How do you get an antibody to hold on to a surface made of exposed backbone and small hydrophobic side chains, with charged residues scattered among them? Backbone wants well-aimed hydrogen bonds, hydrocarbon wants close cover, and a charge needs either a partner or access to water. That is the problem posed by our site, on a DsrE family protein. The structures and binding effects I describe are all inferred by computation, and none has been observed in an experiment.

Here is the target: MEHRIVIQVEHYGSGLTARLADMQADLGAANIEVVLHGEAVRALIGDVQLPLVNSIIACQRALRSQQIDPEQLPAGVQVVPSGLAQIVRRQTEGWAYLKL

And here is the antibody Fv we start from: VH: EVQLQESGPSLVKPSQTLSLTCSVTGDSVDDYQRSWIRKFPGNKLEYMGYIISEDFRYYHPSLKSRISITRDTSKNQYYLQLNSVTTEDTATYYCASNNLEVWGAGTTVTVSS VL: DIVLTQSPATLSVTPGDSVSLSCRASQSVNNNLHWYQQKSHESPRLLIKYAAIRASGIPSRFSGSGSGTDFTLSINSVETEDFGMYFCQQFYGKRVTFGGGTKLEIK

Computed backbone of the complex, before any changes:
């Protein structure tokens, strides 16, 4: 059975990558989508190691608020207009929800 | 479910502007990042860019001087405009969204005199 | 840009054969690699996400493996509808790039 998990991240803590790796190891087959909003989107332009998860989503409103241009983002990062709307859509699709 | 369909001319003359439309059904065009990709003869694929909103767009650097991606939420459509085309722009053009999980059928555009 | 090299360019098989298609990256892309199928006159179809995860609705005969620079798409017992082009795509770097494709054709 493959777990489907959407993870809301508002503040990108230094231990986040390790916590996600541990969760992936514990769950086995998992489809993990991380939604960055608030100040967490600054991790996308810093020298921070991003988590090795199935999907990294950035909230466009958060990027605008942090003055981050699209060209500064890694190619693997998807941008959605609203990170909160994305989280709701995944929950409506039956994904488990976590806030870290 | 979400469906995407490209439309536009199949033949464009060099130096003209290529204009394509992607019609979206099954969701609202402003719900997701909407992309354009093209496939050249010989099967080489190129990611061209995307639109999120009128003030948040990404264009491939090699195309930035002549590409424009726009949308019309009232028609549930988004558009590709590529200026000053040459024969090197002959390709099949695809619209795509949802992290390239959903693609249109593609439309072939030939640039020739 | 990160170059993806697919091999072989063409693979001729009989239905029922099991096959492996290779994608090699010019530098590590971790697991940030997708596989697509494209049949003649059709749009690309996402098969495998993140090197190893089957996309929704994809038959279990398709599987992906690898990480870093070497990736494999495996098709266990090829069916007649499987013939067509297969592309890998990376999204680790600043720009998305695609491999040149492998054509799977009937022997």
């Amino acid at each position: 059975m493959e777990h489907r998990i959407v993870i809301q991240v508002e503040h990108y803590g230094s231990g986040l990558t390790a916590r996600l790796a541990d969760m992936q190891a514990d769950l086995g087959a998992a489809n993990i989508e991380v939604v960055l909003h608030g100040e967490a989107v600054r991790a996308l332009i810093g020298d921070v190691q991003l988590p090795l998860v199935n999907s990294i989503i950035a909230c466009q409103r958060a990027l605008r608020s942090q003055q981050i241009d699209p060209e500064q983002l890694p190619a693997g990062v998807q941008v959605v207009p609203s990170g909160l709307a994305q989280i709701v859509r995944r929950q409506t699709e039956g994904w488990a929800y976590l806030k870290l | 479910e979400v469906q995407l369909q490209e439309s536009g001319p199949s033949l464009v003359k060099p130096s003209q502007t290529l204009s394509l439309t992607c019609s979206v059904t099954g969701d609202s065009v402003d719900d997701y990042q909407r992309s354009w990709i093209r496939k050249f003869p010989g099967n080489k694929l190129e990611y061209m860019g995307y639109i999120i909103s009128e003030d948040f767009r990404y264009y491939h650097p090699s195309l930035k001087s002549r590409i424009s991606i726009t949308r019309d939420t009232s028609k549930n459509q988004y558009y590709l405009q590529l200026n000053s085309v040459t024969t090197e722009d002959t390709a099949t053009y695809y619209c795509a969204s949802n992290n390239l999980e959903v693609w249109g059928a593609g439309t072939t555009v030939t640039v020739s005199s | 840009d990160i170059v993806l090299t697919q091999s072989p360019a063409t693979l001729s098989v009989t239905p029922g054969d099991s096959v492996s298609l290779s994608c090699r990256a010019s530098q590590s892309v971790n697991n940030n690699l997708h596989w697509y199928q494209q049949k003649s006159h059709e749009s690309p179809r996402l098969l495998i996400k993140y090197a190893a995860i089957r996309a929704s609705g994809i038959p279990s005969r398709f599987s992906g493996s690898g990480s870093g620079t070497d990736f494999t798409l495996s098709i266990n017992s090829v069916e007649t509808e499987d013939f067509g082009m297969y592309f890998c795509q990376q999204f680790y770097g600043k720009r998305v790039t695609f491999g040149g494709g492998t054509k799977l054709e009937i022997k």

Numbering runs sequentially along each chain. I call the antibody's residues heavy or light, so any numbered residue without that label is the target's.

At the outset, heavy Ile52, Phe56 and Tyr58, all in CDR-H2, cover a patch that includes Leu63, Pro70, Val79 and Pro81. Heavy Asp31 and Tyr32 hydrogen-bond to Arg89, while heavy Asp55 and Lys64 form salt bridges with Arg64 and Glu71, respectively. In CDR-L3, light Phe91 and Gly93 pair backbone to backbone with the target loop at Gly76 and Ala75.

The sequence containing heavy F56W/light N32F is predicted to bind the target more tightly than the starting design. Heavy Trp56 keeps the phenylalanine's contacts with Gln60, Leu63 and Pro70, gives up Val79, and reaches Arg64 and Asp69. In CDR-L1, light Asn32 has no steady partner, whereas phenylalanine lies against Leu50 and Pro74. Nearby, heavy Ser53 gains a hydrogen bond to Gln60. Both new rings plausibly bury more surface, but they arrive together, so I cannot divide the credit. We carry both forward.

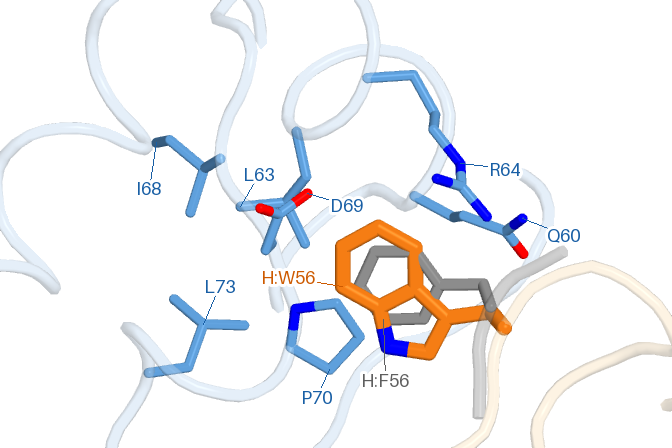
Here is heavy F56W, old side chain in gray and new in orange, with target residues including Gln60, Leu63, Arg64 and Pro70 in blue. Only one of the repeated predictions is pictured each time, with dashes for its possible hydrogen bonds; the text counts only contacts that most of the models share.

Now heavy N98S versus the best design so far: equivalent in predicted binding. This CDR-H3 position only grazes Gln78, whether it holds asparagine or serine. Exchanging one small polar group for another seems to matter little where there is so little contact, and we keep the asparagine.

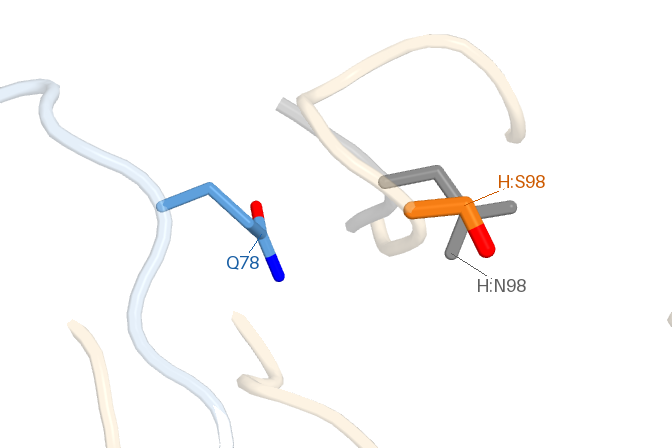
Heavy N98S is shown beside the target's Gln78.

In comparison to the best design so far, the variant carrying light K49E shows a loss of computed affinity. Light Lys49 is a framework residue, yet it donates a hydrogen bond to the backbone of Asn54. Glutamate makes no lasting contact. A carboxylate cannot replace lysine as a donor to a backbone carbonyl, which probably contributes to the loss, although contacts also shift elsewhere. The lysine stays.

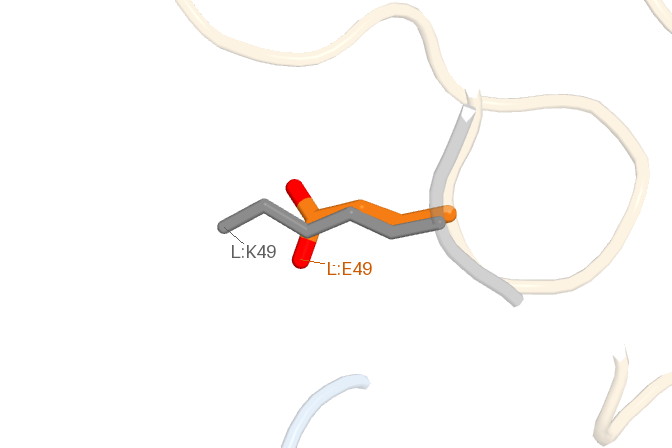
Light K49E is shown with the old binder laid onto the new pose, and no target residue is near enough to draw.

Following light N31W/V96G, the antibody is expected to bind much more weakly. Before the change, light Asn31 in CDR-L1 hydrogen-bonds to the backbone of Leu50, and light Val96 in CDR-L3 rests against Ala75. Afterward, the complex cannot be modelled reliably, so I have no new contacts to offer. A bulky ring might not fit, or glycine might leave a gap and loosen its loop. Either mutation could be responsible, and we take neither.

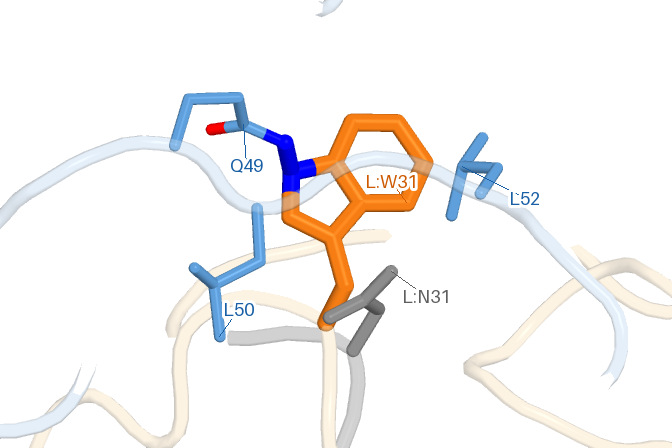
Light N31W appears with the target's Gln49, Leu50 and Leu52.

The predicted outcome of heavy S53R is a loss of binding. In CDR-H2, heavy Ser53 hydrogen-bonds to Gln60. Arginine bonds to Gln60 through its backbone and leans on Pro81, but it also brings a positive charge close to Arg61. Even a new salt bridge from heavy Glu54 to Arg64 does not rescue the variant. I suspect that repulsion, extra bulk or the missing hydroxyl outweighs the gains. We keep serine.

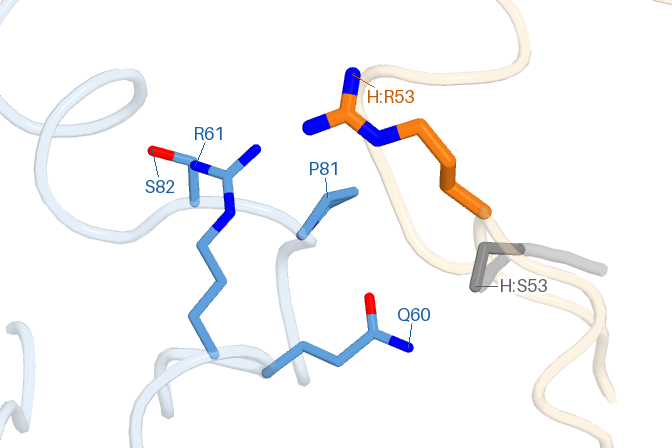
Heavy S53R is drawn among the target's Gln60, Arg61, Pro81 and Ser82.

Against the best design so far, light G93M is predicted to leave the antibody a poorer binder. The glycine's backbone hydrogen bond with Ala75 disappears, and methionine merely brushes Ile45, Gly46 and Pro74. Farther off, heavy Asp31 loses a salt bridge to Arg89. Glycine allows backbone angles that other residues resist, and CDR-L3 may need that freedom to meet the target loop. Glycine remains.

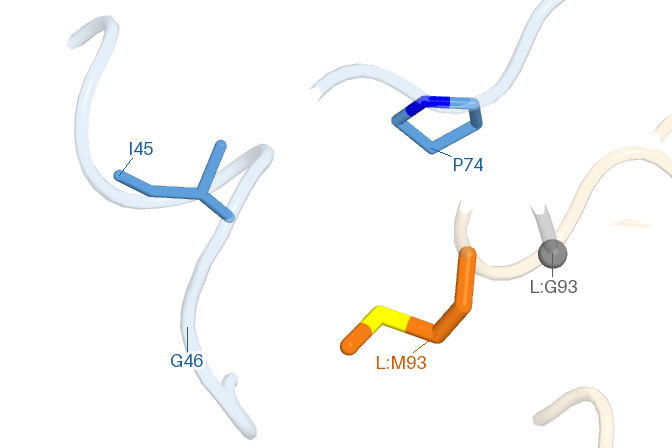
This is light G93M with the target's Ile45, Gly46 and Pro74.

The sequence containing light F32V/K94Y binds far more loosely in the prediction. Light Val32 loses the phenylalanine's hold on Leu50 and Pro74 and finds nothing in its place. In CDR-L3, light Lys94 only skims the stretch from Glu71 to Ala75, and tyrosine does much the same. Heavy Trp56 also slips off Arg64. The missing ring at light position 32 is the tempting explanation, but this pair does not isolate it. Both mutations are dropped.

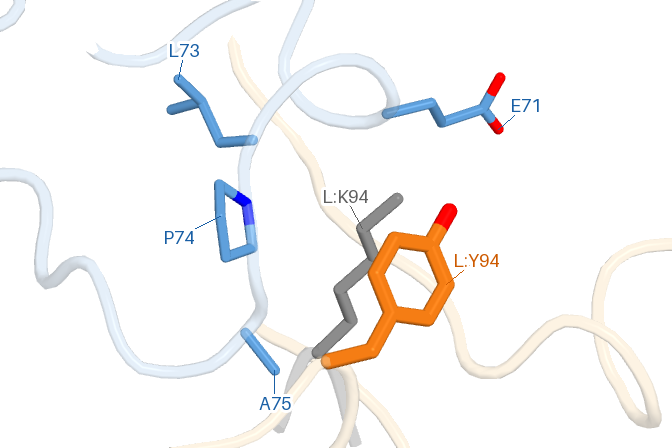
Light K94Y is shown near the target's Glu71, Leu73, Pro74 and Ala75, with the old binder laid onto the new pose.

Next, heavy S53Y/light Y92M versus the best design so far: weaker, as modelled. Heavy Tyr53 trades the serine's hydrogen bond to Gln60 for contact with Pro81. In CDR-L3, light Tyr92 hydrogen-bonds to Asp47, whereas methionine has only a glancing contact with Pro74. Each mutation thus gives up a polar interaction, and the nonpolar contacts apparently fail to repay it. We cannot tell which costs more, and neither goes forward.

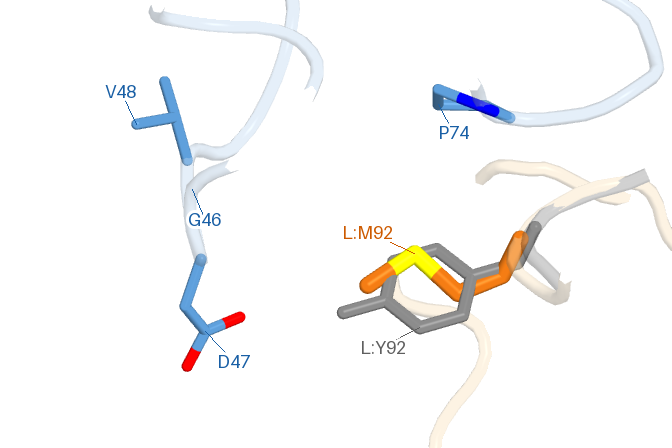
Light Y92M appears alongside the target's Gly46, Asp47, Val48 and Pro74.

In comparison to the best design so far, the variant carrying light K94E shows a drop in predicted affinity. Lysine sits loosely beside Glu71, Gln72, Leu73 and Ala75, and glutamate keeps only faint contact with Glu71 and Ala75. Light Asn30 also loses a hydrogen bond to the backbone of Val48. Charges interact without close packing, so placing an acid near Glu71 is a plausible cause. We stay with lysine.

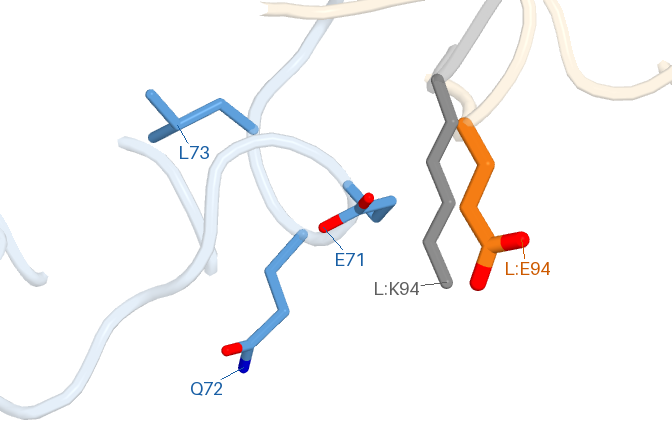
Light K94E is drawn with the target's Glu71, Gln72 and Leu73.

Following heavy Y32N, the antibody is computed to bind more weakly. In the best design so far, this CDR-H1 tyrosine rests on Val80. Asparagine has no stable contact with the target, and heavy Trp56 loses touch with Arg64 as well. The short amide presumably cannot span the distance or cover a hydrophobic side chain as the ring does, so tyrosine is retained.

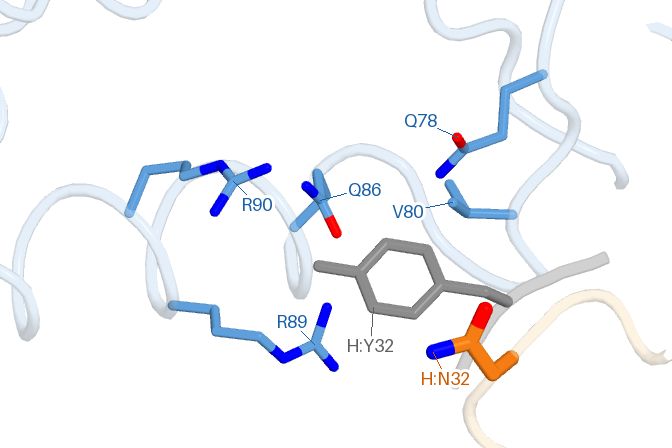
Heavy Y32N is shown with target residues including Gln78, Val80, Gln86 and Arg89.

The outcome of light F91N is a predicted gain in binding. Going into this variant, light Phe91 touches Gly76 but no longer makes the backbone hydrogen bond we saw at the start. Asparagine restores that bond and fits against both Ala75 and Gly76. Because the bond joins two backbones, the smaller side chain probably helps indirectly, by letting the loops settle together. Elsewhere, heavy Trp56 gains Val79 and light Phe32 gains Ile56, while light Asn30 and Asn31 lose their hydrogen bonds to the target's backbone. This becomes the best design so far.

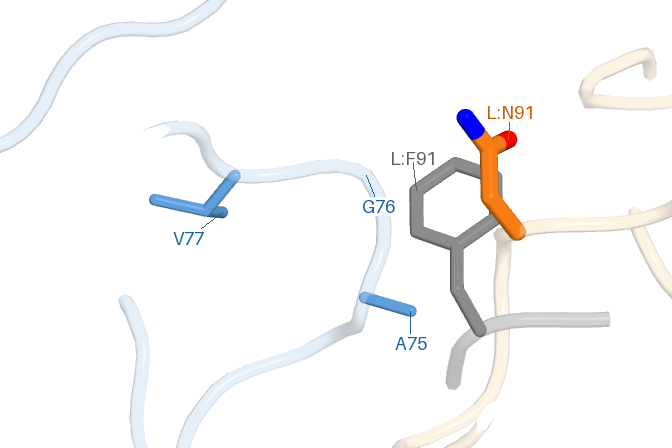
Here is light F91N next to the target's Ala75, Gly76 and Val77.

Against that design, heavy I52V is predicted to make the antibody a better binder. Isoleucine at this CDR-H2 position contacts Val79 and Pro81. Valine, one carbon smaller, keeps both and adds Val80. Heavy Asp31 and Tyr32 also regain hydrogen bonds to Arg89, and heavy Trp56 reaches Ile68. My reading is that trimming the side chain lets the heavy chain seat more closely while preserving its hydrophobic character. We carry valine forward.

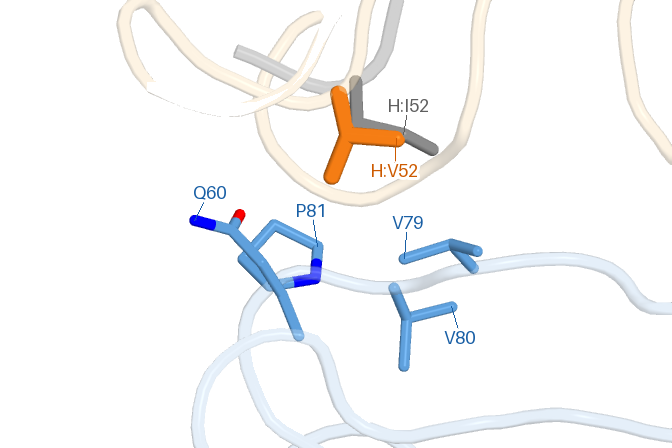
Heavy I52V appears with the target's Gln60, Val79, Val80 and Pro81.

The sequence containing heavy D31N is expected to bind about as tightly as the best design so far. In CDR-H1, heavy Asp31 lies against Arg89, making a salt bridge and a backbone hydrogen bond. Asparagine keeps the packing and the backbone bond, and replaces the salt bridge with a hydrogen bond. Heavy Tyr32 meanwhile moves from Arg89 to Val80 and Gln86. The charge therefore looks dispensable, perhaps because water competes for it. With nothing gained, aspartate stays.

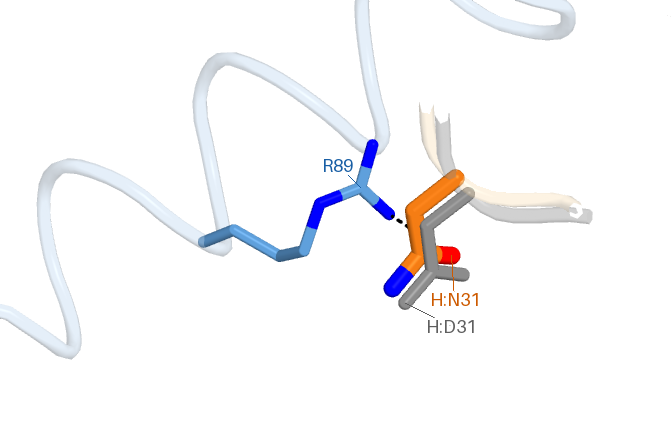
Heavy D31N is drawn beside the target's Arg89.

Take heavy D31Y/light K94L versus the best design so far: equivalent in computed binding. Heavy Tyr31 still lies against Arg89 but lacks the aspartate's polar bonds, and heavy Tyr32 lets go of that arginine. Light Lys94, which by now contacts Gln72 and hydrogen-bonds to its backbone, gives way to a leucine touching Gln72 and Leu73. Packing may compensate at each site, or one mutation may offset the other. Neither is adopted.

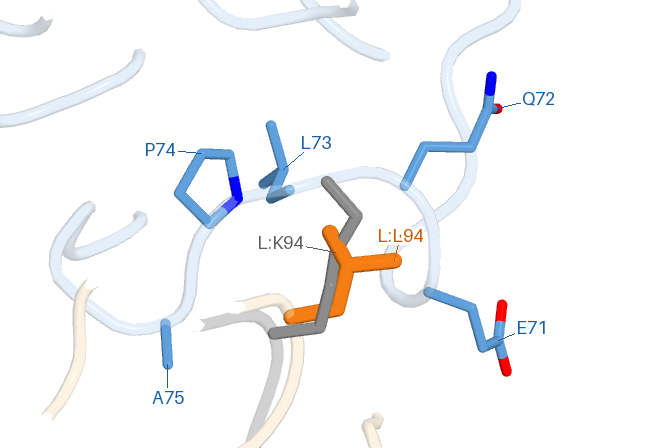
Light K94L is shown along the target stretch from Glu71 to Ala75.

In comparison to the best design so far, the variant carrying heavy Y50R shows a large loss of predicted affinity. Heavy Tyr50, in CDR-H2, makes only marginal contact with Pro70 and Val79, and arginine just reaches Ala75. But look at the neighbors: heavy Val52 loses Val80 and Pro81, and heavy Asp31 loses its backbone bond to Arg89. Despite new contacts elsewhere, a flexible, charged side chain seems to unsettle this hydrophobic region. We keep tyrosine.

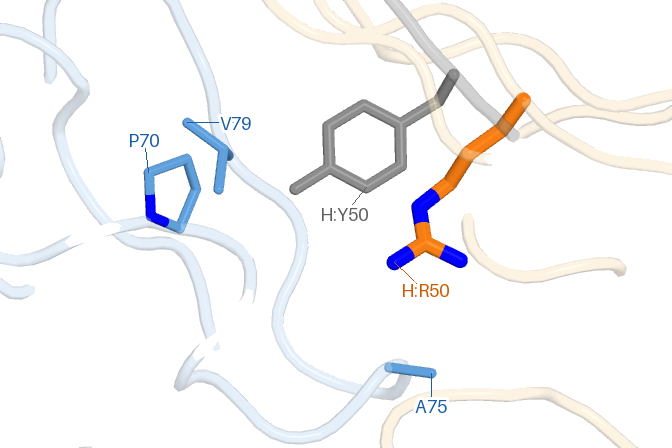
Heavy Y50R appears with the target's Pro70, Ala75 and Val79.

Following heavy Y50A, the antibody is predicted to bind much more weakly than the best design so far. Alanine loses even the tyrosine's faint contacts, heavy Tyr32 releases Arg89, and heavy Trp56 releases Arg64. Since alanine is neutral, charge alone cannot account for this position's sensitivity, and the direct contacts explain little. Both replacements fit the idea that the ring supports the surrounding binding surface. Tyrosine stays.

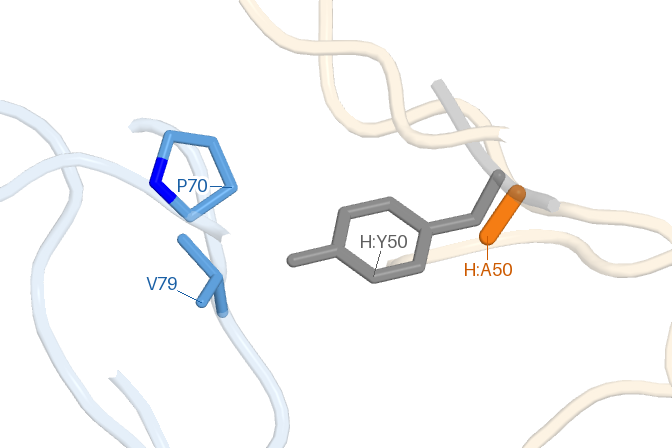
Heavy Y50A is drawn near the target's Pro70 and Val79.

The best design overall, then, carries heavy I52V/F56W and light N32F/F91N. It is predicted to bind far better than the starting antibody, and its interface is modelled with confidence.

Here is its sequence: VH: EVQLQESGPSLVKPSQTLSLTCSVTGDSVDDYQRSWIRKFPGNKLEYMGYIVSEDWRYYHPSLKSRISITRDTSKNQYYLQLNSVTTEDTATYYCASNNLEVWGAGTTVTVSS VL: DIVLTQSPATLSVTPGDSVSLSCRASQSVNNFLHWYQQKSHESPRLLIKYAAIRASGIPSRFSGSGSGTDFTLSINSVETEDFGMYFCQQNYGKRVTFGGGTKLEIK

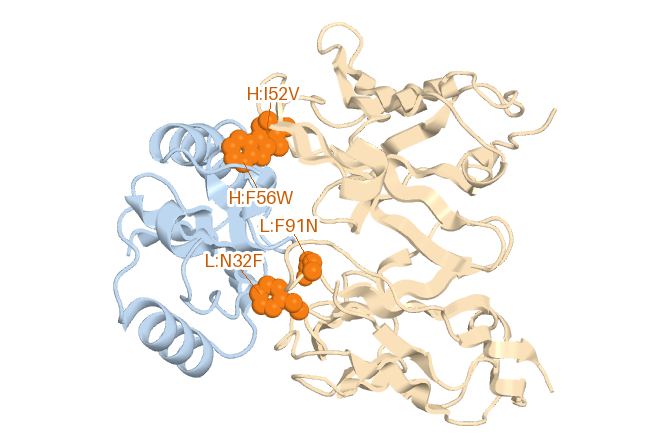
The whole final complex is shown with the target in pale blue, the binder in pale orange, and the side chains that differ from the start as orange spheres.

So what does this target want from a binder? On the heavy chain, the predictions favor compact, hydrophobic Val52 of CDR-H2 against the target's Val79 to Pro81, and small, polar heavy Ser53 beside Gln60. They favor, as a pair, heavy Trp56 across the Leu63 and Pro70 patch and light Phe32 against Leu50 and Ile56. They also favor keeping the rings of heavy Tyr32, near Arg89, and heavy Tyr50, however little the latter touches. Heavy position 31 can meet Arg89 with either an acid or an amide.

At Ala75 and Gly76, the predictions favor backbone pairing, with light Asn91 and light Gly93 apparently leaving room for a close approach, and they prefer lysine to glutamate at light position 49. What they discourage is bulk at light position 93, stripping away those supporting rings, and putting like charges together, whether arginine at heavy position 53 near Arg61 or glutamate at light position 94 near Glu71.